# Design review: a nanobody against a SnoaL-like domain-containing protein

The target, a SnoaL-like domain-containing protein: MTTQTQTMTTKEVADKLVGLCREGKFKEATESLYSDEIVSMEAGAPPGGSREAKGLKAVKEKGEWWEANHEVHSATVEGPLVAGSHFACTFKLDVTFKPQNRRFVMEEVAVYKVVDGKVVYEEFFYNM

The starting nanobody, numbered sequentially along the chain: QVQLQESGGGLVQAGGSLRLSCAGSGRFSGNFILAWFRQAPGKEREFVSSILWSDDDAVYRDSVKGRFTIARDNAANAVYLQMNSLKPEDTAVYYCAALDIKFPQEYWGQGTQVTVSS

Modelled complex:
Amino acid sequence: MTTQTQTMTTKEVADKLVGLCREGKFKEATESLYSDEIVSMEAGAPPGGSREAKGLKAVKEKGEWWEANHEVHSATVEGPLVAGSHFACTFKLDVTFKPQNRRFVMEEVAVYKVVDGKVVYEEFFYNM
Amino acid sequence: QVQLQESGGGLVQAGGSLRLSCAGSGRFSGNFILAWFRQAPGKEREFVSSILWSDDDAVYRDSVKGRFTIARDNAANAVYLQMNSLKPEDTAVYYCAALDIKFPQEYWGQGTQVTVSS
Repeated sequence: MTTQTQTMTTKEVADKLVGLCREGKFKEATESLYSDEIVSMEAGAPPGGSREAKGLKAVKEKGEWWEANHEVHSATVEGPLVAGSHFACTFKLDVTFKPQNRRFVMEEVAVYKVVDGKVVYEEFFYNM
Repeated sequence: QVQLQESGGGLVQAGGSLRLSCAGSGRFSGNFILAWFRQAPGKEREFVSSILWSDDDAVYRDSVKGRFTIARDNAANAVYLQMNSLKPEDTAVYYCAALDIKFPQEYWGQGTQVTVSS
């Protein structure tokens, strides 16, 4: 007897992602909502590197480094704005960058694509 | 790869001044924090000052506030540390660092010796 897995709509994925992020639960959002085939695109690249991270392992490693090196004091997330299989939101994160004990506000626009109830693409836009 | 090259260290009498410079071989990213650290003999390396490469927002350790000034020069791809009213306790090797807030990249200079005599 086979149980059919329920597939979330794009709006349901968007609402869950935004809700988790408002609570600072970024790792949980990645683990529960992202496809193994996720592609993540940053606004800039490290010297000698790429804006792109392919696959869930790479995206998780990037997020784990970020969370290990930042303390999140608050997260403001505007949206989601949903259209078809895509949604967008903004992040305004009040953080401390731990290596420098330096507090500042990060502001970004994020755009996501959803296929079969999972995020398959994310792109972040921020000042360089 | 970014290489950092410090200069301006030396021997100076207490109450004197020095200006440290740190030049980057590659363009600094807007995601970088440019920082000065120092390490005295037998002590752990400690934070001195930092500045966001994207603007002039600077931070200082309490013991140097009012005496030290960090500045960036985007055109020269460089950061400076003006050190005034130097005390013997400021004696250390001073290191320049560029730390990325988005990626696990950090770059360090080789250090420049600052010695403040009584």

All structures and binding effects described here come from computation, and none has been measured.

## CDR3 and the neighbouring loops

With the binder edits Lys102→Arg and Gln105→Lys, predicted engagement of the target is essentially unchanged. In CDR3, arginine keeps lysine's salt bridge to target Glu108 and its contact with Tyr126, and also reaches Met106. The new Lys105 lies against target Pro46, as glutamine did. Long polar side chains seem to stand in for one another here, and the starting design remains the parent sequence.

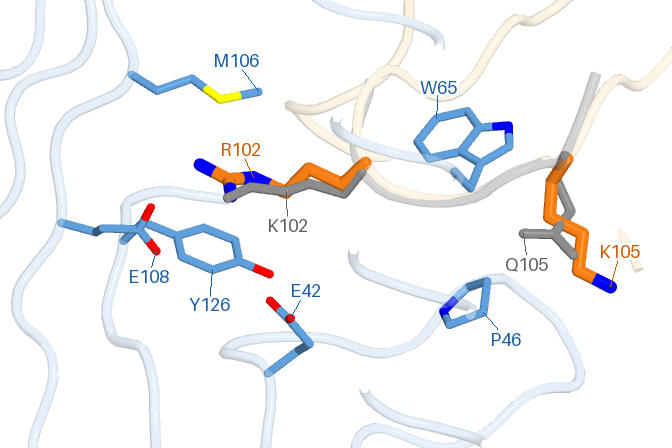
Lys102→Arg and Gln105→Lys, with old side chains in gray, new ones in orange, and target residues including Pro46, Glu108 and Tyr126 in blue. In every panel, a dashed line is a polar contact in that particular model; the text counts only contacts that most of the models share.

Asn31→Gly in CDR1 and Ile101→Tyr in CDR3, applied together, yield a looser predicted binder. Tyrosine keeps isoleucine's backbone hydrogen bond to target His70 and its packing against Phe97, Phe104 and Met106. Binder position 31 trades a glancing contact with target Tyr126 for one with Met128, and binder Lys102 gains a salt bridge to target Glu42. These contacts do not explain the loss, and neither edit is kept.

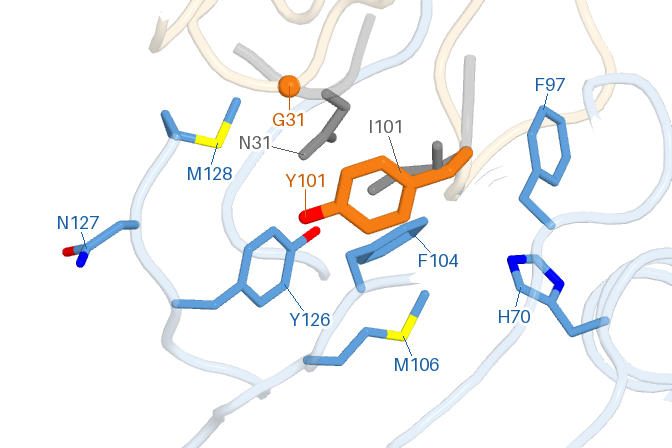
Ile101→Tyr and Asn31→Gly, with target His70, Phe97, Phe104, Met106, Tyr126 and Met128.

The computed outcome of Ser50→Tyr is a large loss of binding. In the parent sequence, this CDR2 serine hydrogen-bonds to target Gln100 and Arg102. The variant cannot be placed on the target with confidence, so its contacts are unknown. A plausible inference is that the ring does not fit the space a serine occupies, and the edit is dropped.

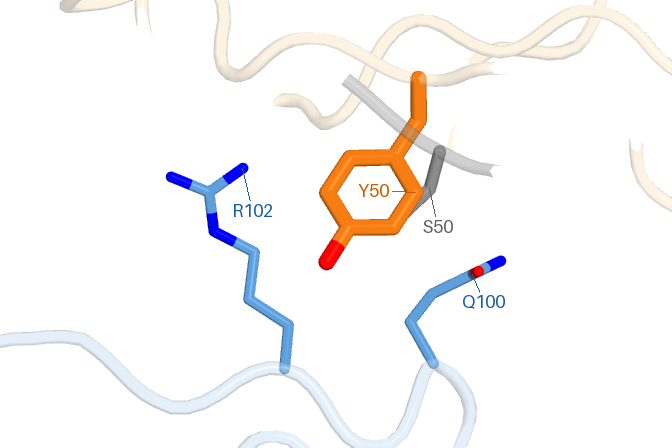
Ser50→Tyr, with target Gln100 and Arg102.

The variant carrying Ser50→Gly and Phe103→Leu is classed as neutral for predicted affinity. Glycine gives up the serine's hydrogen bonds and only grazes target Gln100. In CDR3, leucine keeps phenylalanine's contact with target Glu42 but exchanges Ala45 and Pro46 for Lys62. New packing elsewhere, including binder Leu52 on target Phe104, may compensate. Neither edit is kept, but the result suggests that small size matters more than hydrogen bonding at binder position 50.

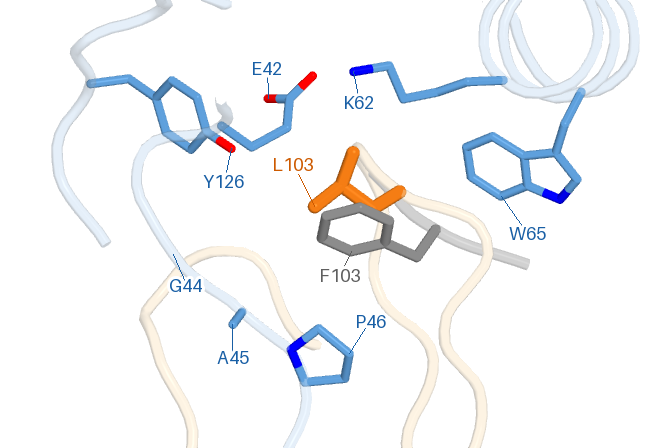
Phe103→Leu, with target Glu42, Ala45, Pro46 and Lys62.

The Ile101→Thr variant probably binds more strongly, according to the prediction. Threonine retains the backbone hydrogen bond to target His70 and the packing on Phe97 and Phe104, while letting go of Met106. Elsewhere, binder Gly30 gains a backbone hydrogen bond with target Asn127, binder Ser29 meets target Met128, and binder Leu52 meets target Phe104. The smaller, still branched side chain may let the neighbouring loops settle closer. Thr101 enters the parent sequence.

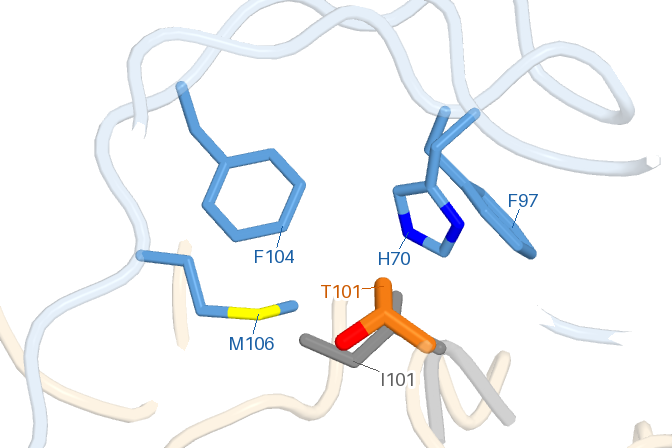
Ile101→Thr, with target His70, Phe97, Phe104 and Met106.

Set against this parent sequence, the variant with Lys102→Gly and Phe103→Tyr is predicted to bind more weakly. The lysine forms salt bridges with target Glu42 and Glu108 and rests on Met106 and Tyr126, whereas glycine merely brushes Lys62 and Trp65. Tyrosine keeps target Pro46 and adds Lys62, but leaves Glu42, Gly44 and Ala45. The backbone bond to target Asn127 also disappears. Removing a positive charge from between acidic residues is a likely cost, although the edits are not separated, and both are discarded.

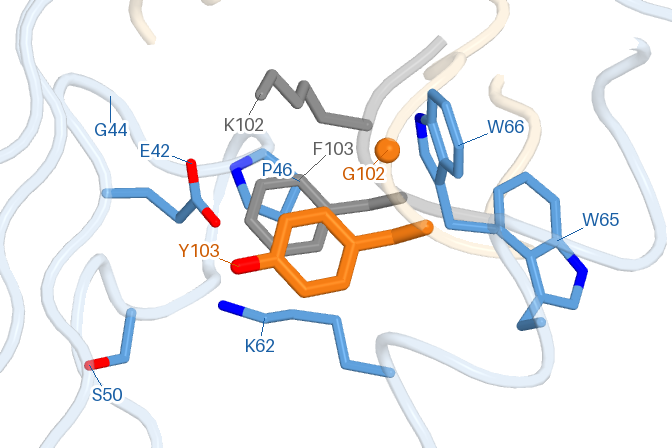
Phe103→Tyr and Lys102→Gly, with target Glu42, Pro46, Lys62 and Trp65.

## CDR1 and CDR3 along the target's strands

With Asn31→Phe, modelled engagement of the target intensifies. The CDR1 asparagine only skims target Phe104, Met106, Tyr126 and Asn127, while phenylalanine packs against Met106, Glu107 and Tyr126. Binder Ser29 also gains target Tyr126, though binder Leu52 loses target Arg102. An aromatic ring probably suits this largely nonpolar patch better than a small amide does. Phe31 is carried forward.

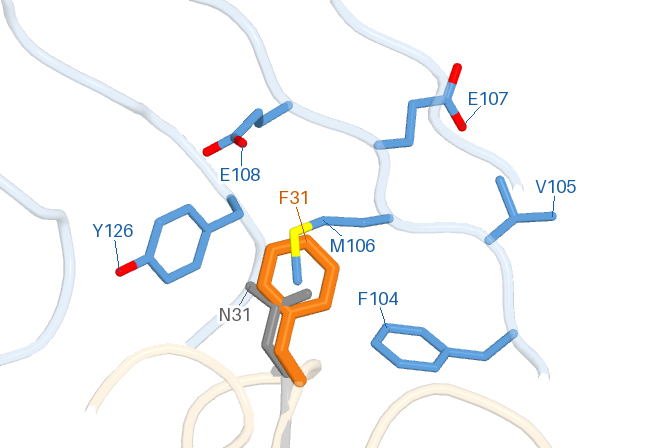
Asn31→Phe, with target Phe104, Met106, Glu107 and Tyr126.

Applying Asp100→Trp and Phe103→Tyr to CDR3 yields a binder expected to hold the target more loosely. The aspartate has only marginal contact with target Trp65 and Phe97. Tryptophan instead lies on target Glu42 and Pro46, part of the surface binder Phe103 covered, and the tyrosine is left with target Lys62. The backbone bond to target Asn127 is lost too. The new rings may compete for room and shift the loops, but neither can be blamed alone, and neither is kept.

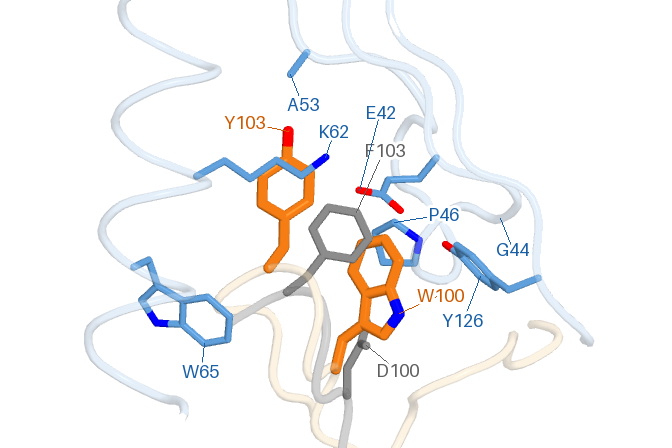
Phe103→Tyr and Asp100→Trp, with target Glu42, Pro46, Lys62 and Trp65.

The predicted outcome of Leu99→Asn is no real change in binding. Leucine, near the start of CDR3, touches target Gln100. Asparagine keeps that contact, adds a hydrogen bond to the same residue and reaches target Phe97. The cost of taking an amide out of water may cancel what the bond provides, and the parent sequence stays as it is.

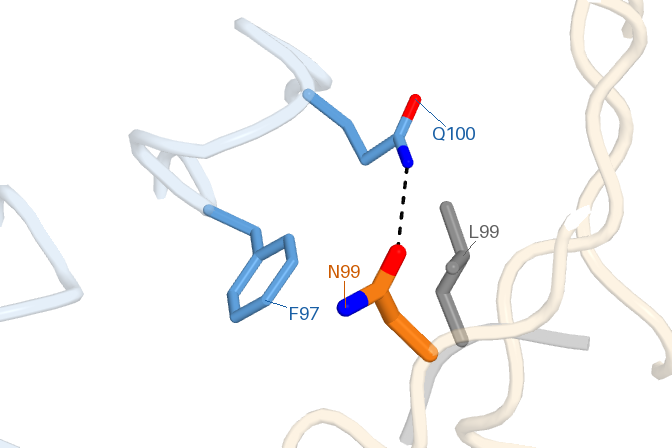
Leu99→Asn, with target Phe97 and Gln100.

The variant combining Gly30→Ser and Leu99→Ile is classed as affinity-enhancing in the prediction. Serine preserves glycine's backbone hydrogen bond with target Asn127, and isoleucine adds target Phe97 to leucine's contact with Gln100. Binder Leu52 regains target Arg102, while binder Phe31 loses target Glu107. Serine may stiffen CDR1, and isoleucine may offer the aromatic ring a better nonpolar partner than asparagine did, but the credit cannot be divided. Both edits join the parent sequence.

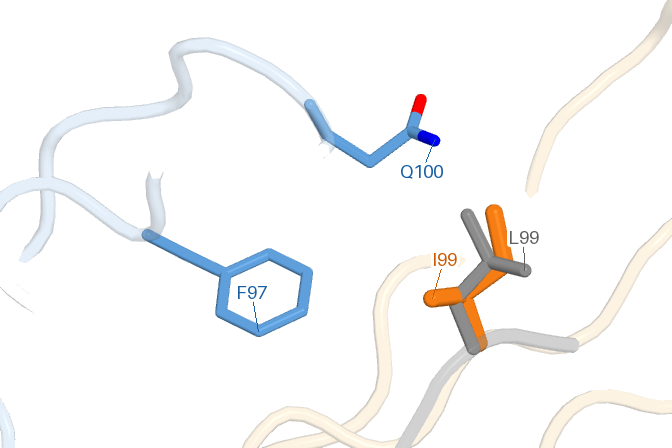
Leu99→Ile, with target Phe97 and Gln100.

The variant with Phe31→Trp and Ile99→Leu is expected to bind less strongly. Tryptophan spreads beyond target Met106 and Tyr126 onto Phe104, Val105 and Glu107, while the return to leucine gives up target Phe97. In CDR2, Leu52 loses its packing on target Arg102, and binder Asp57 loses its salt bridge to that residue. The larger ring may shift the binder, or the reversion may undo useful packing. Phe31 and Ile99 stay in the parent sequence.

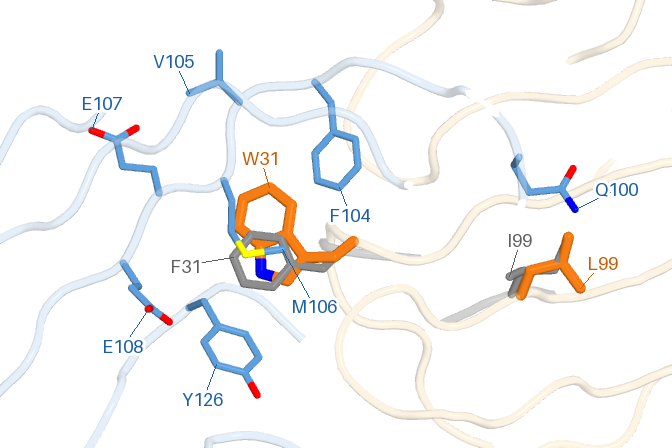
Phe31→Trp and Ile99→Leu, with target Gln100, Phe104, Val105, Met106, Glu107 and Tyr126.

## The charged residues of CDR3

Compared with the parent sequence, the Lys102→His variant binds more weakly in the model. Histidine still rests on target Met106 and Tyr126, but lysine's salt bridges to Glu42 and Glu108 are gone. Histidine is shorter and mostly uncharged at neutral pH. Together with the earlier arginine and glycine variants, this single edit suggests that the site needs a long, positively charged side chain. Lysine is retained.

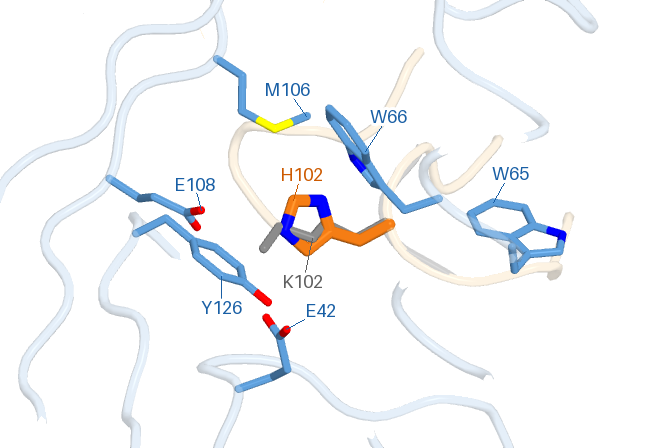
Lys102→His, with target Glu42, Met106, Glu108 and Tyr126.

Predicted engagement of the target by the Glu106→Ser variant persists unchanged. Neither side chain makes lasting contact with the target, which fits the indifference to losing this charge. Binder Arg27 gains a hydrogen bond to the backbone of target Met128 without evident benefit, and the edit is not adopted.

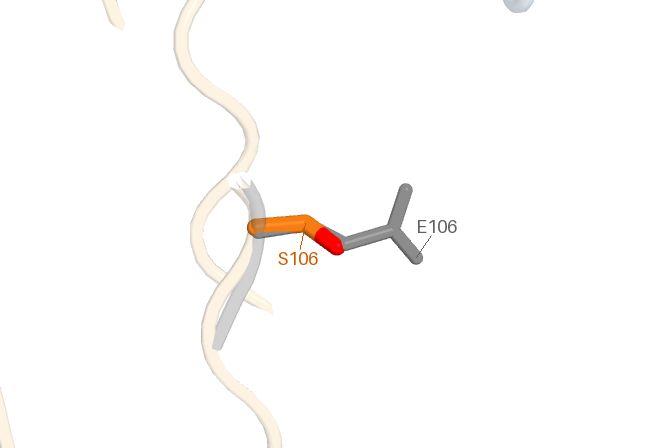
Glu106→Ser in the binder, with no target residue near enough to be drawn.

## Around target Arg102

Leu52→Ser, applied to CDR2, yields a looser binder in the prediction. Leucine lies against target Arg102 and Phe104, whereas serine scarcely reaches the arginine. Binder Phe103 also loses target Ala45. A short hydroxyl side chain probably cannot replace leucine's nonpolar cover over the arginine's stem and the adjacent ring, so leucine stays.

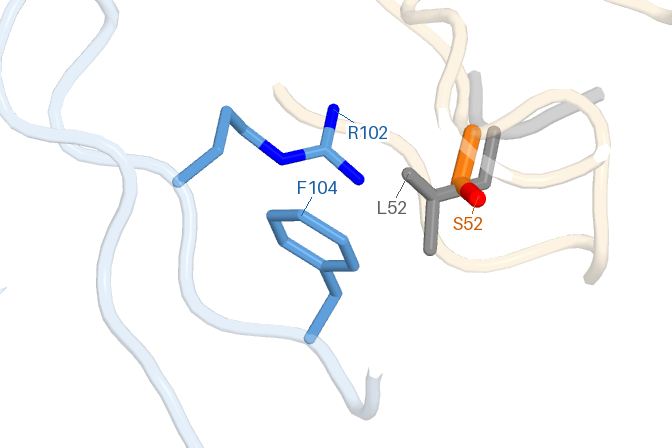
Leu52→Ser, with target Arg102 and Phe104.

The modelled outcome of Ile33→Leu is no appreciable change in binding. This CDR1 position keeps target Gln100 and Arg102 but loses Phe97, and binder Phe103 slips off target Gly44. An equally sized hydrophobic residue appears to fill the space adequately. The parent sequence keeps isoleucine.

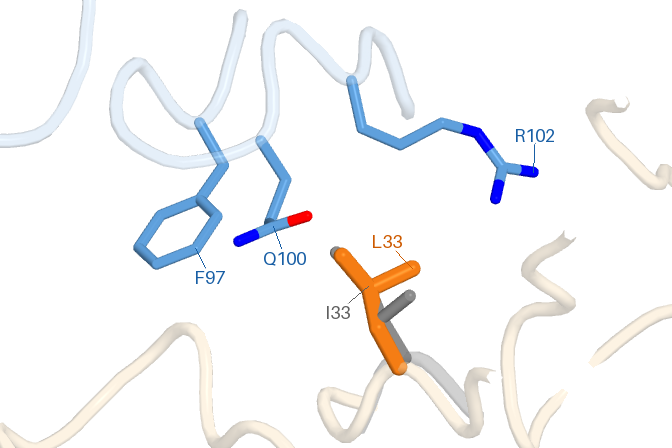
Ile33→Leu, with target Phe97, Gln100 and Arg102.

The Val59→Gln variant is classed as neutral for computed affinity. Glutamine in CDR2 leans on target Arg102 as valine did, although that arginine loses its packing with binder Leu52 and its salt bridge with binder Asp57. The same contacts vanished in the variant with Phe31→Trp and Ile99→Leu, so their loss alone is unlikely to explain that result. Valine is retained.

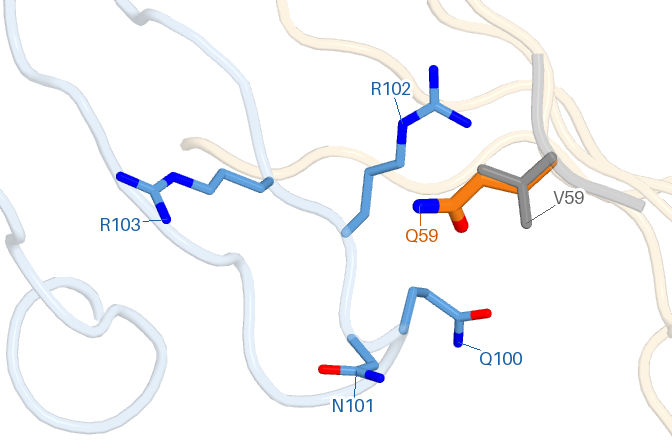
Val59→Gln, with target Gln100, Asn101, Arg102 and Arg103.

## The target's C-terminus and proline loop

The Ser29→His variant is expected to bind about as strongly as the parent sequence. Either residue at this CDR1 position sits against target Tyr126 and Met128. Binder Phe31 gains target Phe104 and Glu107, while binder Leu52 and Gln105 lose target Arg102 and Pro46, respectively. These shifts may offset each other, and the edit is not carried forward.

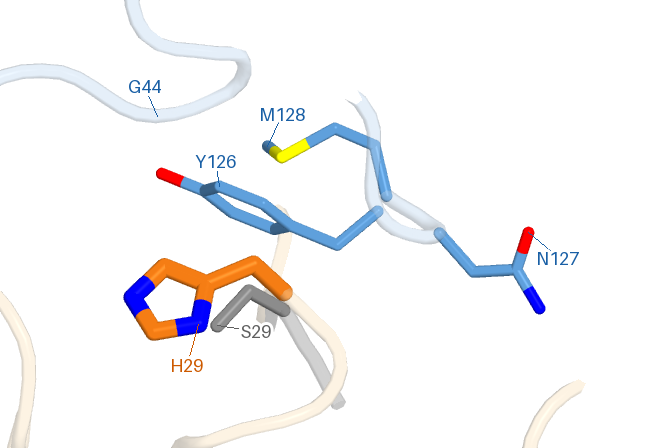
Ser29→His, with target Tyr126, Asn127 and Met128.

The Gln105→Trp variant and the parent sequence are predicted to bind about equally. Tryptophan covers target Pro46 and Pro47, just as the CDR3 glutamine does. Binder Gln1 picks up target Pro47, but binder Phe103 loses target Gly44 and Ala45. Aromatic rings often stack well on proline, yet here any benefit may be spent in disturbing the nearby phenylalanine. Glutamine stays.

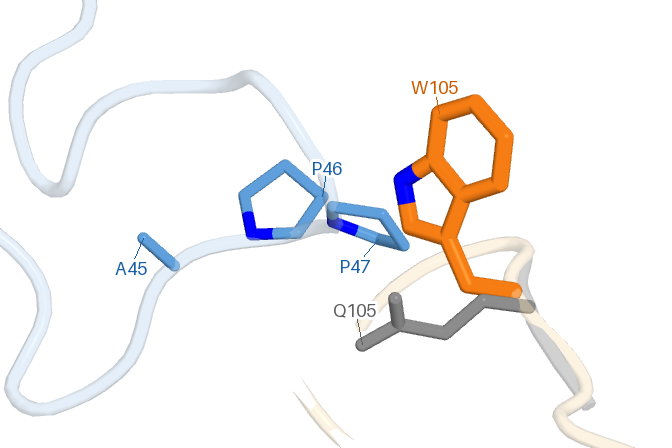
Gln105→Trp, with target Ala45, Pro46 and Pro47.

## The interface as a whole

The best design overall: QVQLQESGGGLVQAGGSLRLSCAGSGRFSSFFILAWFRQAPGKEREFVSSILWSDDDAVYRDSVKGRFTIARDNAANAVYLQMNSLKPEDTAVYYCAAIDTKFPQEYWGQGTQVTVSS

It carries Gly30→Ser, Asn31→Phe, Leu99→Ile and Ile101→Thr. Its predicted binding is far better than that of the starting design, and its interface is modelled with confidence.

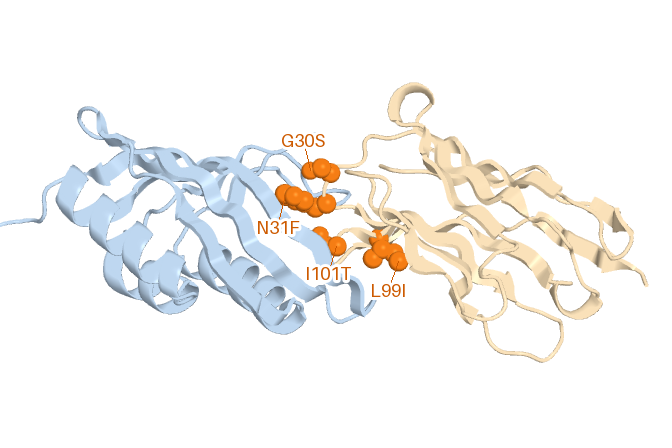
The final complex, with the target in pale blue, the binder in pale orange, and side chains that differ from the start as orange spheres.

In CDR3, the predictions favor a long cation at position 102 to meet target Glu42 and Glu108. They prefer compact threonine at 101, against target Phe97 and Phe104 with its backbone bonded to His70. Binder Phe103 covers the target loop from Glu42 to Pro46, and leucine is tolerated there in a paired edit. Binder Pro104 rests on target Trp65 and is untested.

In CDR1, they favor phenylalanine at 31 against target Met106 and Tyr126, next to a backbone hydrogen bond from binder position 30 to target Asn127. Binder Ser30 and Ile99 are supported as a pair. In CDR2, they favor a small residue at 50 and a nonpolar one at 52, beside target Arg102 and Phe104. Binder positions 29, 33, 59, 105 and 106 accept the substitutions tried without predicted gain.

The predictions argue most strongly against bulk at binder position 50, and also against removing the charge at 102 or trimming 52 to serine. Tyrosine at 101 or 103 and tryptophan at 31 or 100 deserve caution, though each appears only in paired edits. Extra contacts alone are a poor guide on this target, where the favored edits fit their own patch while leaving the neighbouring loops engaged.